Q: What surface does this minibinder cover on its target, holo-[acyl-carrier-protein] synthase from Eubacteriales?
The target sequence is MIGVDMVEIERIKKLIEKNERFIERNFSEKERILFREKANPLQSISANFAGKEAVSKVFGTGIRGFNLNDISIERDDLGKPIVVLYNGALEQARRQRIQRVELSLSHTSEHAIAFAIAIFETT
The binder starts as MSEDEKEKEKLIEKVLRLFKKVFKLFKKKGNNKMDPEIMKKFLKKLKKSNKEELEALIKILEKFIKALE

Backbone model:
Amino acid sequence: MIGVDMVEIERIKKLIEKNERFIERNFSEKERILFREKANPLQSISANFAGKEAVSKVFGTGIRGFNLNDISIERDDLGKPIVVLYNGALEQARRQRIQRVELSLSHTSEHAIAFAIAIFETT
Amino acid sequence: MSEDEKEKEKLIEKVLRLFKKVFKLFKKKGNNKMDPEIMKKFLKKLKKSNKEELEALIKILEKFIKALE
Repeated sequence: MIGVDMVEIERIKKLIEKNERFIERNFSEKERILFREKANPLQSISANFAGKEAVSKVFGTGIRGFNLNDISIERDDLGKPIVVLYNGALEQARRQRIQRVELSLSHTSEHAIAFAIAIFETT
Repeated sequence: MSEDEKEKEKLIEKVLRLFKKVFKLFKKKGNNKMDPEIMKKFLKKLKKSNKEELEALIKILEKFIKALE
């Protein structure tokens, strides 16, 4: 129903440095394109990671039956985060009658925080 | 109002207080503001949450406050 998560940006930096497949495993192709367009993508990567973790908490099952890259955190024309679900994540949302997930992201120099809210089907 | 509903209201009030504290701490350190439309929807969702969900959220928010202080 409600998911919240916070990550240390320095921890995300170390995960990227330690694991060359970290980006590939955890982010969709559209997210990776977004990161390539930025001169300094670390804050965006950290915010999107916190976002996907918060969305996974909305399901209440942990990360089971889907991958984090199935939860894509994209941006609209005004830069507002949009949650797009694929594959197992989409199937999980459908099983729980979740119409969409709304997301708010914020960051400091040290942390990124995310708040996710499930919007359920009315019928 | 039943005892269970009074207990739930106390949990909701605590969640709101902790959430405001997280926002205050984050606002002082960050450039981005939380979406006010999401705040309104958050309040509505809290009233529909069960006690287990509220207690889990309290634990998470308390952890965030410790990390931000």

A: The site is mostly a face of beta strands, with adjoining loops and part of a helix. All structures and binding effects here are computed predictions and may be mistaken.

Q: What does the replacement I60D do in the binder's third helix?

A: Predicted binding is much stronger. The starting design has no reliable placement on the target, whereas D60 forms a salt bridge with target K57 and rests against V4. Pairing opposite charges probably helps fix the binder's position. This becomes the baseline.

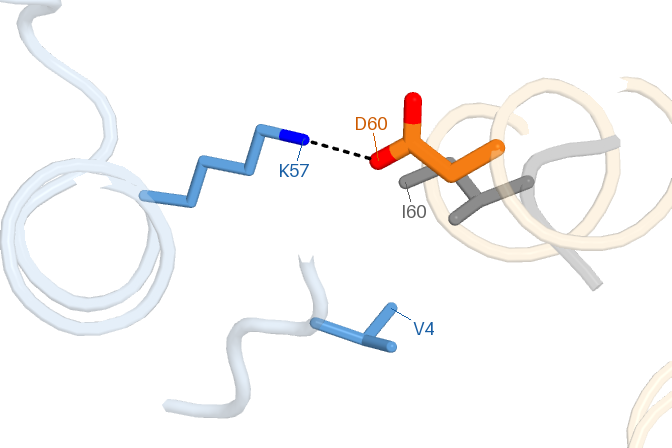
I60D is shown near target V4 and K57, with the old side chain gray, the new one orange and target residues blue. Throughout, dashed lines are the polar contacts of just the one model drawn; the text follows the consensus of the predictions, so the two can differ.

Q: And F26M, in the first helix?

A: It is predicted to bind worse, so the baseline stays. F26 lies against target S106, H107, T108, H111 and I113; methionine keeps only T108 and I113. Binder N31 also loses its backbone hydrogen bond to S106, while F64 gains contact with I113. In this setting, the broad ring seems to cover the patch better.

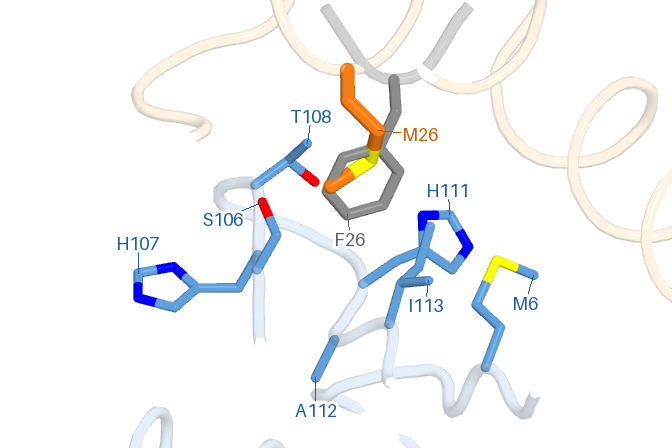
F26M is shown with target M6, S106 to T108 and H111 to I113.

Q: How about M34F, in the loop after the first helix, with K48Y in the second helix?

A: The pair is predicted to be beneficial and joins the baseline. F34 keeps methionine's contacts with target S106 and F115 and adds I113, plausibly filling more of this greasy patch. Y48 gives up lysine's contact with target M1, and binder N31 loses its backbone bond to S106. Neither replacement can be credited separately.

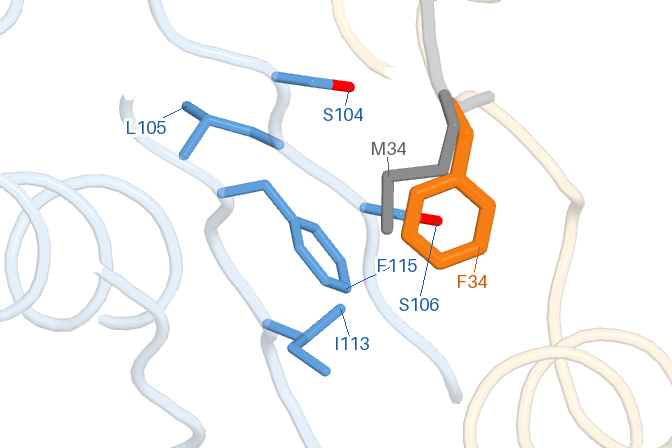
M34F is shown with target S104 to S106, I113 and F115.

Q: What about S49E, in the loop after the second helix?

A: It is predicted to be neutral and is not kept. Serine only grazes target I2, while the longer glutamate lies against M1 and I2. The extra contact brings no evident gain.

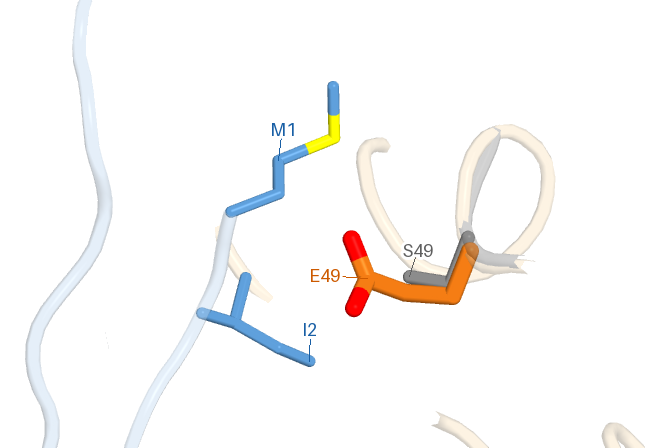
S49E is shown with target M1 and I2.

Q: What follows from F34V with D60N?

A: Predicted binding is much weaker, and both are dropped. Valine loses the ring's contacts with target I113 and F115, merely brushing S104 and S106. Uncharged asparagine cannot form the salt bridge to K57. Binder Y48 reaches target M1, but either loss could outweigh that.

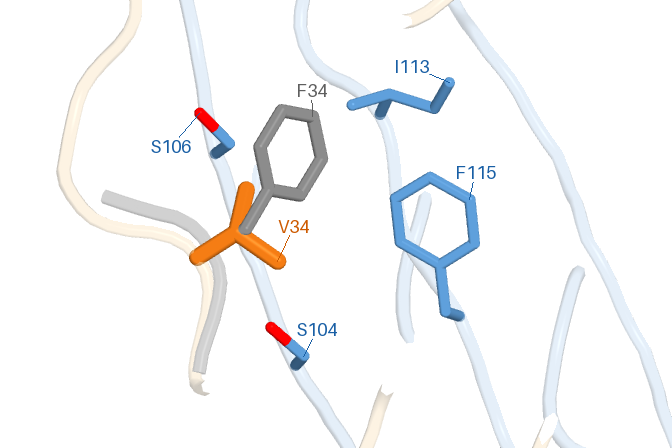
F34V is shown with target S104, S106, I113 and F115.

Q: And the loop replacements N31A and S49E, with I38V in the second helix?

A: This design is predicted to bind better and becomes the baseline. A31, like asparagine, only skims the target around S106 and H107. V38 keeps target L103 and S104 but leaves E102, and E49 meets I2. Binder N32 gains hydrogen bonds to S106 and the H107 backbone, so the loop may sit better. S49E was neutral alone, which points to the other replacements or the combination.

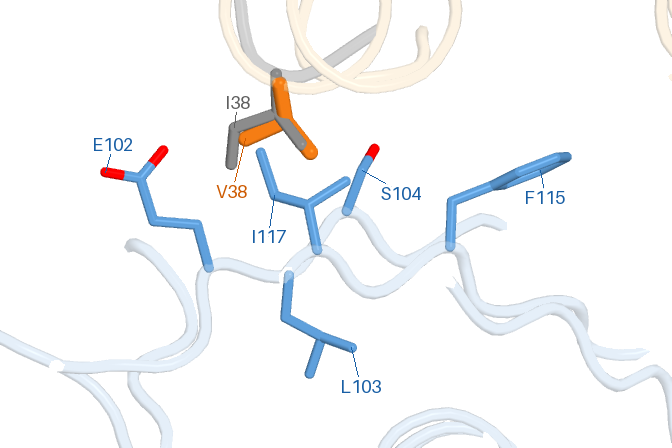
I38V is shown with target E102 to S104, F115 and I117.

Q: What about K29L in the first helix, F34Y in the loop and F64Y in the third helix?

A: Predicted binding is about the same, so the baseline stands. L29 still touches target T108 but loses lysine's salt bridge to E110. Y34 keeps phenylalanine's contacts, and Y64 stays on target V4, D5 and M6 while adding a hydrogen bond to K57. A gain and a loss may cancel, or both may be minor.

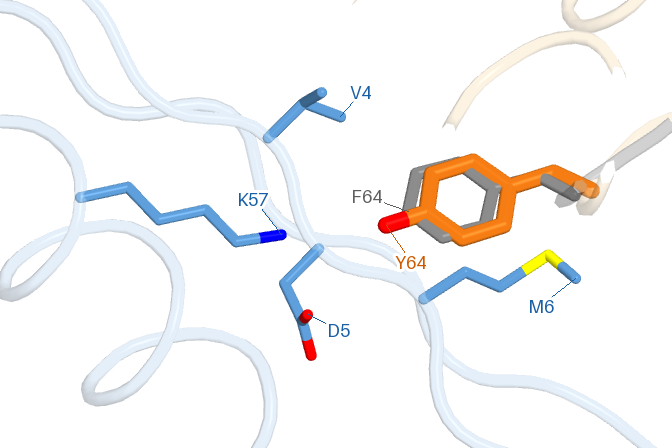
F64Y is shown with target V4 to M6 and K57.

Q: How do N32Y, F34Q and E49F fare, all in loops?

A: They are predicted to be strongly deleterious and are discarded. The binder no longer has a dependable position, so its new contacts cannot be read. In the baseline, N32 hydrogen-bonds to target S106 and H107, F34 covers I113 and F115, and E49 touches I2. Polar glutamine may suit the greasy patch poorly, but any of these replacements could be responsible.

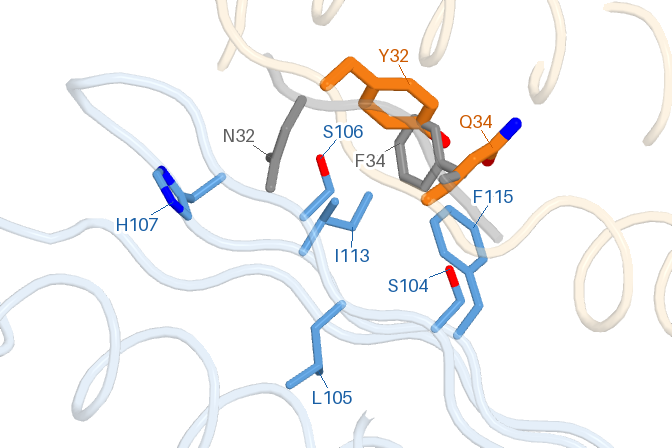
F34Q and N32Y are shown with target S104 to H107, I113 and F115.

Q: And V15I with F19M, in the first helix?

A: Predicted binding is stronger, and both enter the baseline. Position 15 has no lasting target contact either way, and M19 meets target F115 as phenylalanine does. Binder V38 gains contact with E102. These contacts explain little; the helices may settle together differently.

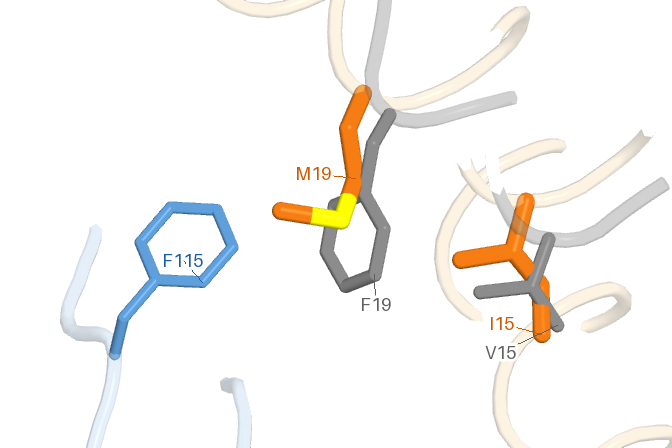
F19M and V15I are shown with target F115.

Q: What of E49R in the loop, with L68M near the end of the third helix?

A: The pair is predicted to be neutral and is left out. R49 still touches target I2 despite the reversed charge, and M68 keeps leucine's contacts with M6 and H111. Binder N32 loses the hydrogen bonds it gained to S106 and H107, without evident cost.

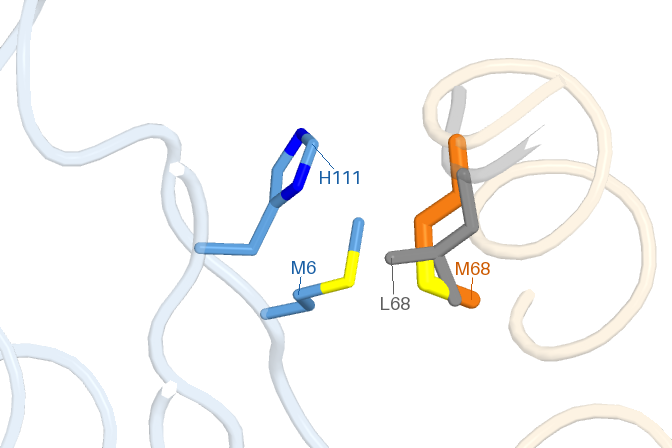
L68M is shown with target M6 and H111.

Q: What does F26M do on this baseline?

A: Predicted binding is essentially unchanged, and F26 stays. Methionine loses target M6 and H111, but this time holds S106 and H107 as well as T108 and I113. Binder N32 loses those same hydrogen bonds and V38 leaves E102, while F34 adds S104 and L105 and D60 adds V4. The ring's value apparently depends on the surrounding residues.

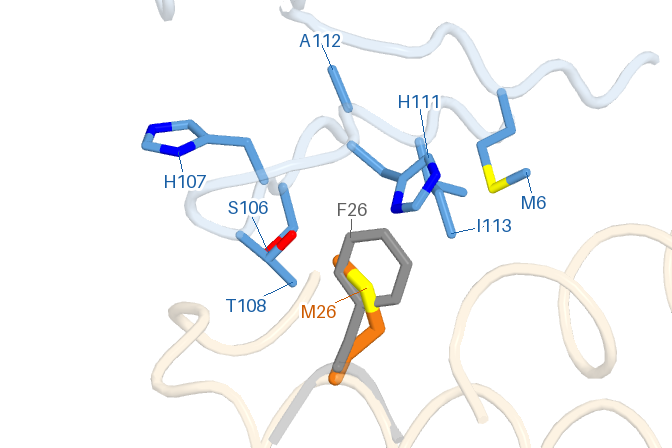
F26M is shown with target M6, S106 to T108 and H111 to I113.

Q: And L46E in the second helix, with L68R?

A: This design is predicted to bind far worse and is set aside. L46 grazes target I2, while glutamate has no stable contact. R68 keeps H111 and forms a salt bridge with E110, but leaves M6. Binder N32 again loses hydrogen bonds, and contacts shift along the second helix. Putting charges in place of leucines may disturb the interface or the binder's own core.

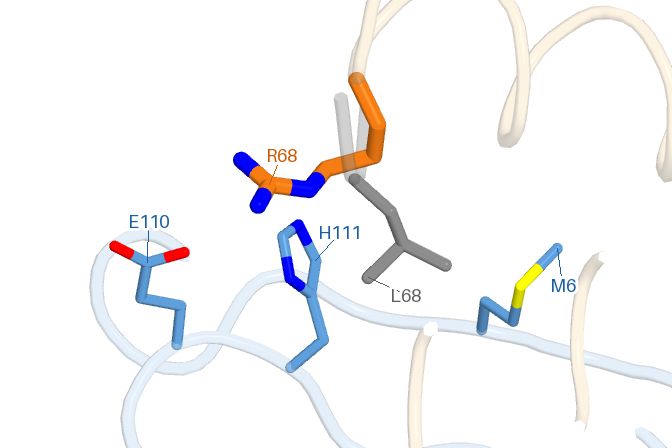
L68R is shown with target M6, E110 and H111.

Q: How about F42L and K45R, both in the second helix?

A: They are predicted to be neutral together, so the baseline holds. L42 keeps target I2 and F115 but loses I117. R45 preserves lysine's contacts with I2 and I117 and its hydrogen bond to the A118 backbone, and also reaches F120. Both retain the original chemical character, which may explain the tolerance.

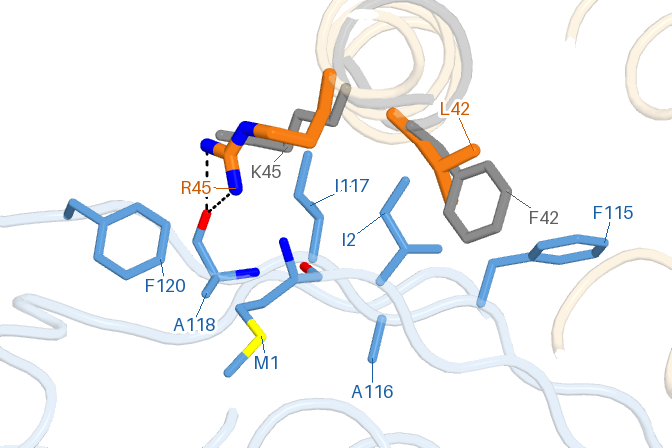
K45R and F42L are shown with target M1, I2 and F115 to A118, plus F120.

Q: What does N32K do in the loop?

A: The design is predicted to bind about as well, and N32 remains. Lysine keeps the backbone hydrogen bond to target S106 but loses asparagine's other bonds to S106 and H107. Those bonds therefore look dispensable.

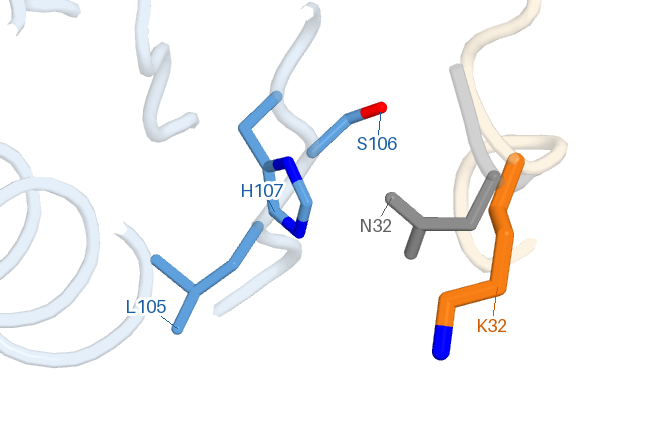
N32K is shown with target L105 to H107.

Q: And F26M combined with L46I?

A: Predicted binding is neither stronger nor weaker, and neither is kept. M26 again loses target M6 and H111, while binder F34 adds S104 and L105, perhaps compensating. I46 only brushes I2, as leucine does, and remains hydrophobic.

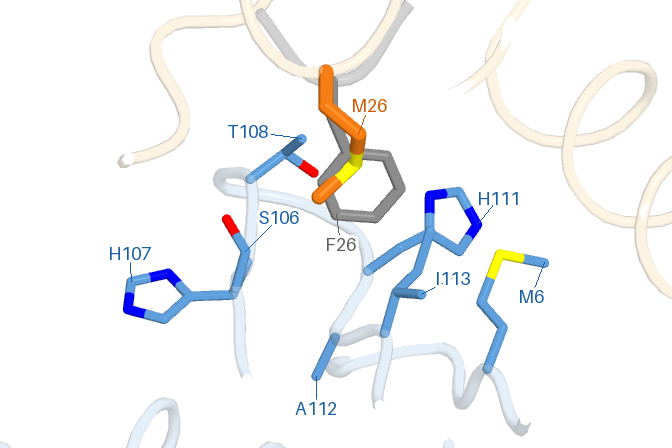
F26M is shown with target M6, S106 to T108 and H111 to I113.

Q: What about N32L in the loop, M39F in the second helix and L68W in the third?

A: Predicted binding is far weaker, and the baseline is retained. L32 keeps only the backbone bond to target S106. F39 loses methionine's contact with F115. W68 stays on M6 and H111 and hydrogen-bonds to H111, while binder F26 loses M6. Since N32K sheds the same bonds harmlessly, the bulkier residues at 39 and 68 are plausible causes, though leucine at 32 is not cleared.

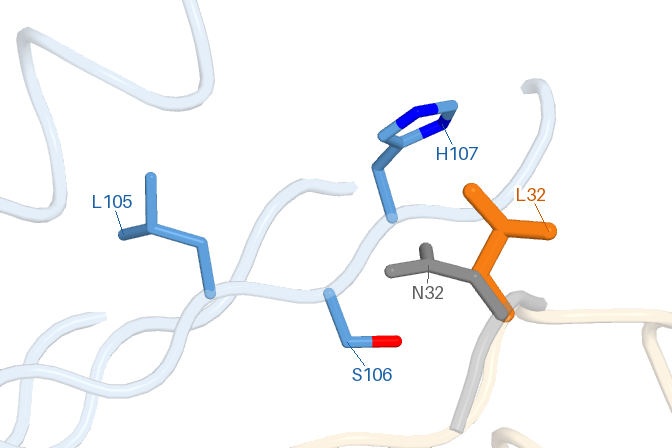
N32L is shown with target L105 to H107.

Q: Which design is best overall?

A: It is the one carrying V15I, F19M, N31A, M34F, I38V, K48Y, S49E and I60D. It is predicted to bind far better than the start, with a confidently modelled interface.
Its sequence is MSEDEKEKEKLIEKILRLMKKVFKLFKKKGANKFDPEVMKKFLKKLKYENKEELEALIKDLEKFIKALE

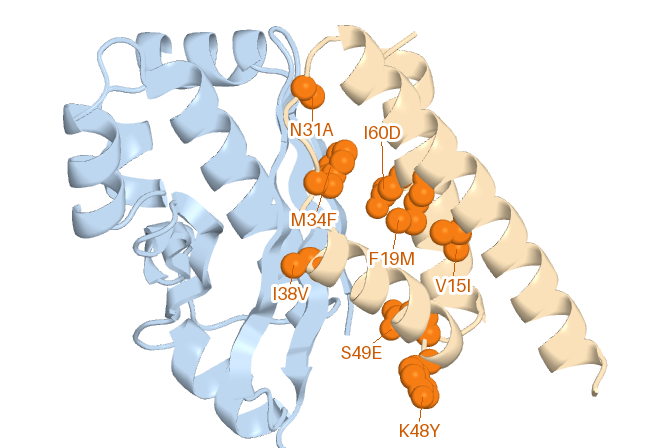
The whole final complex is shown with the target pale blue, the binder pale orange and side chains that differ from the start as orange spheres.

Q: What does this target want from a binder?

A: The predictions favor an acidic residue at binder position 60, facing target K57, the clearest single gain. They also favor hydrophobic cover for the strands: an aromatic ring at 34 over target I113 and F115, binder M19, F23, M39 and F42 around F115, and binder L57, F64 and L68 along target V4 to M6. At 26, phenylalanine is the safer choice, though methionine can serve.

Polar contacts surround this cover. Binder K29, D35 and K41 pair with target E110, K80 and E102, a long basic side chain at 45 reaches the A118 backbone, and the backbone at 32 bonds to S106. Position 49 tolerates either charge.

The predictions argue against a small or polar residue at 34, losing the charge at 60, charges at 46 and 68, and bulky rings at 39 and 68, although each of these warnings comes from combined replacements.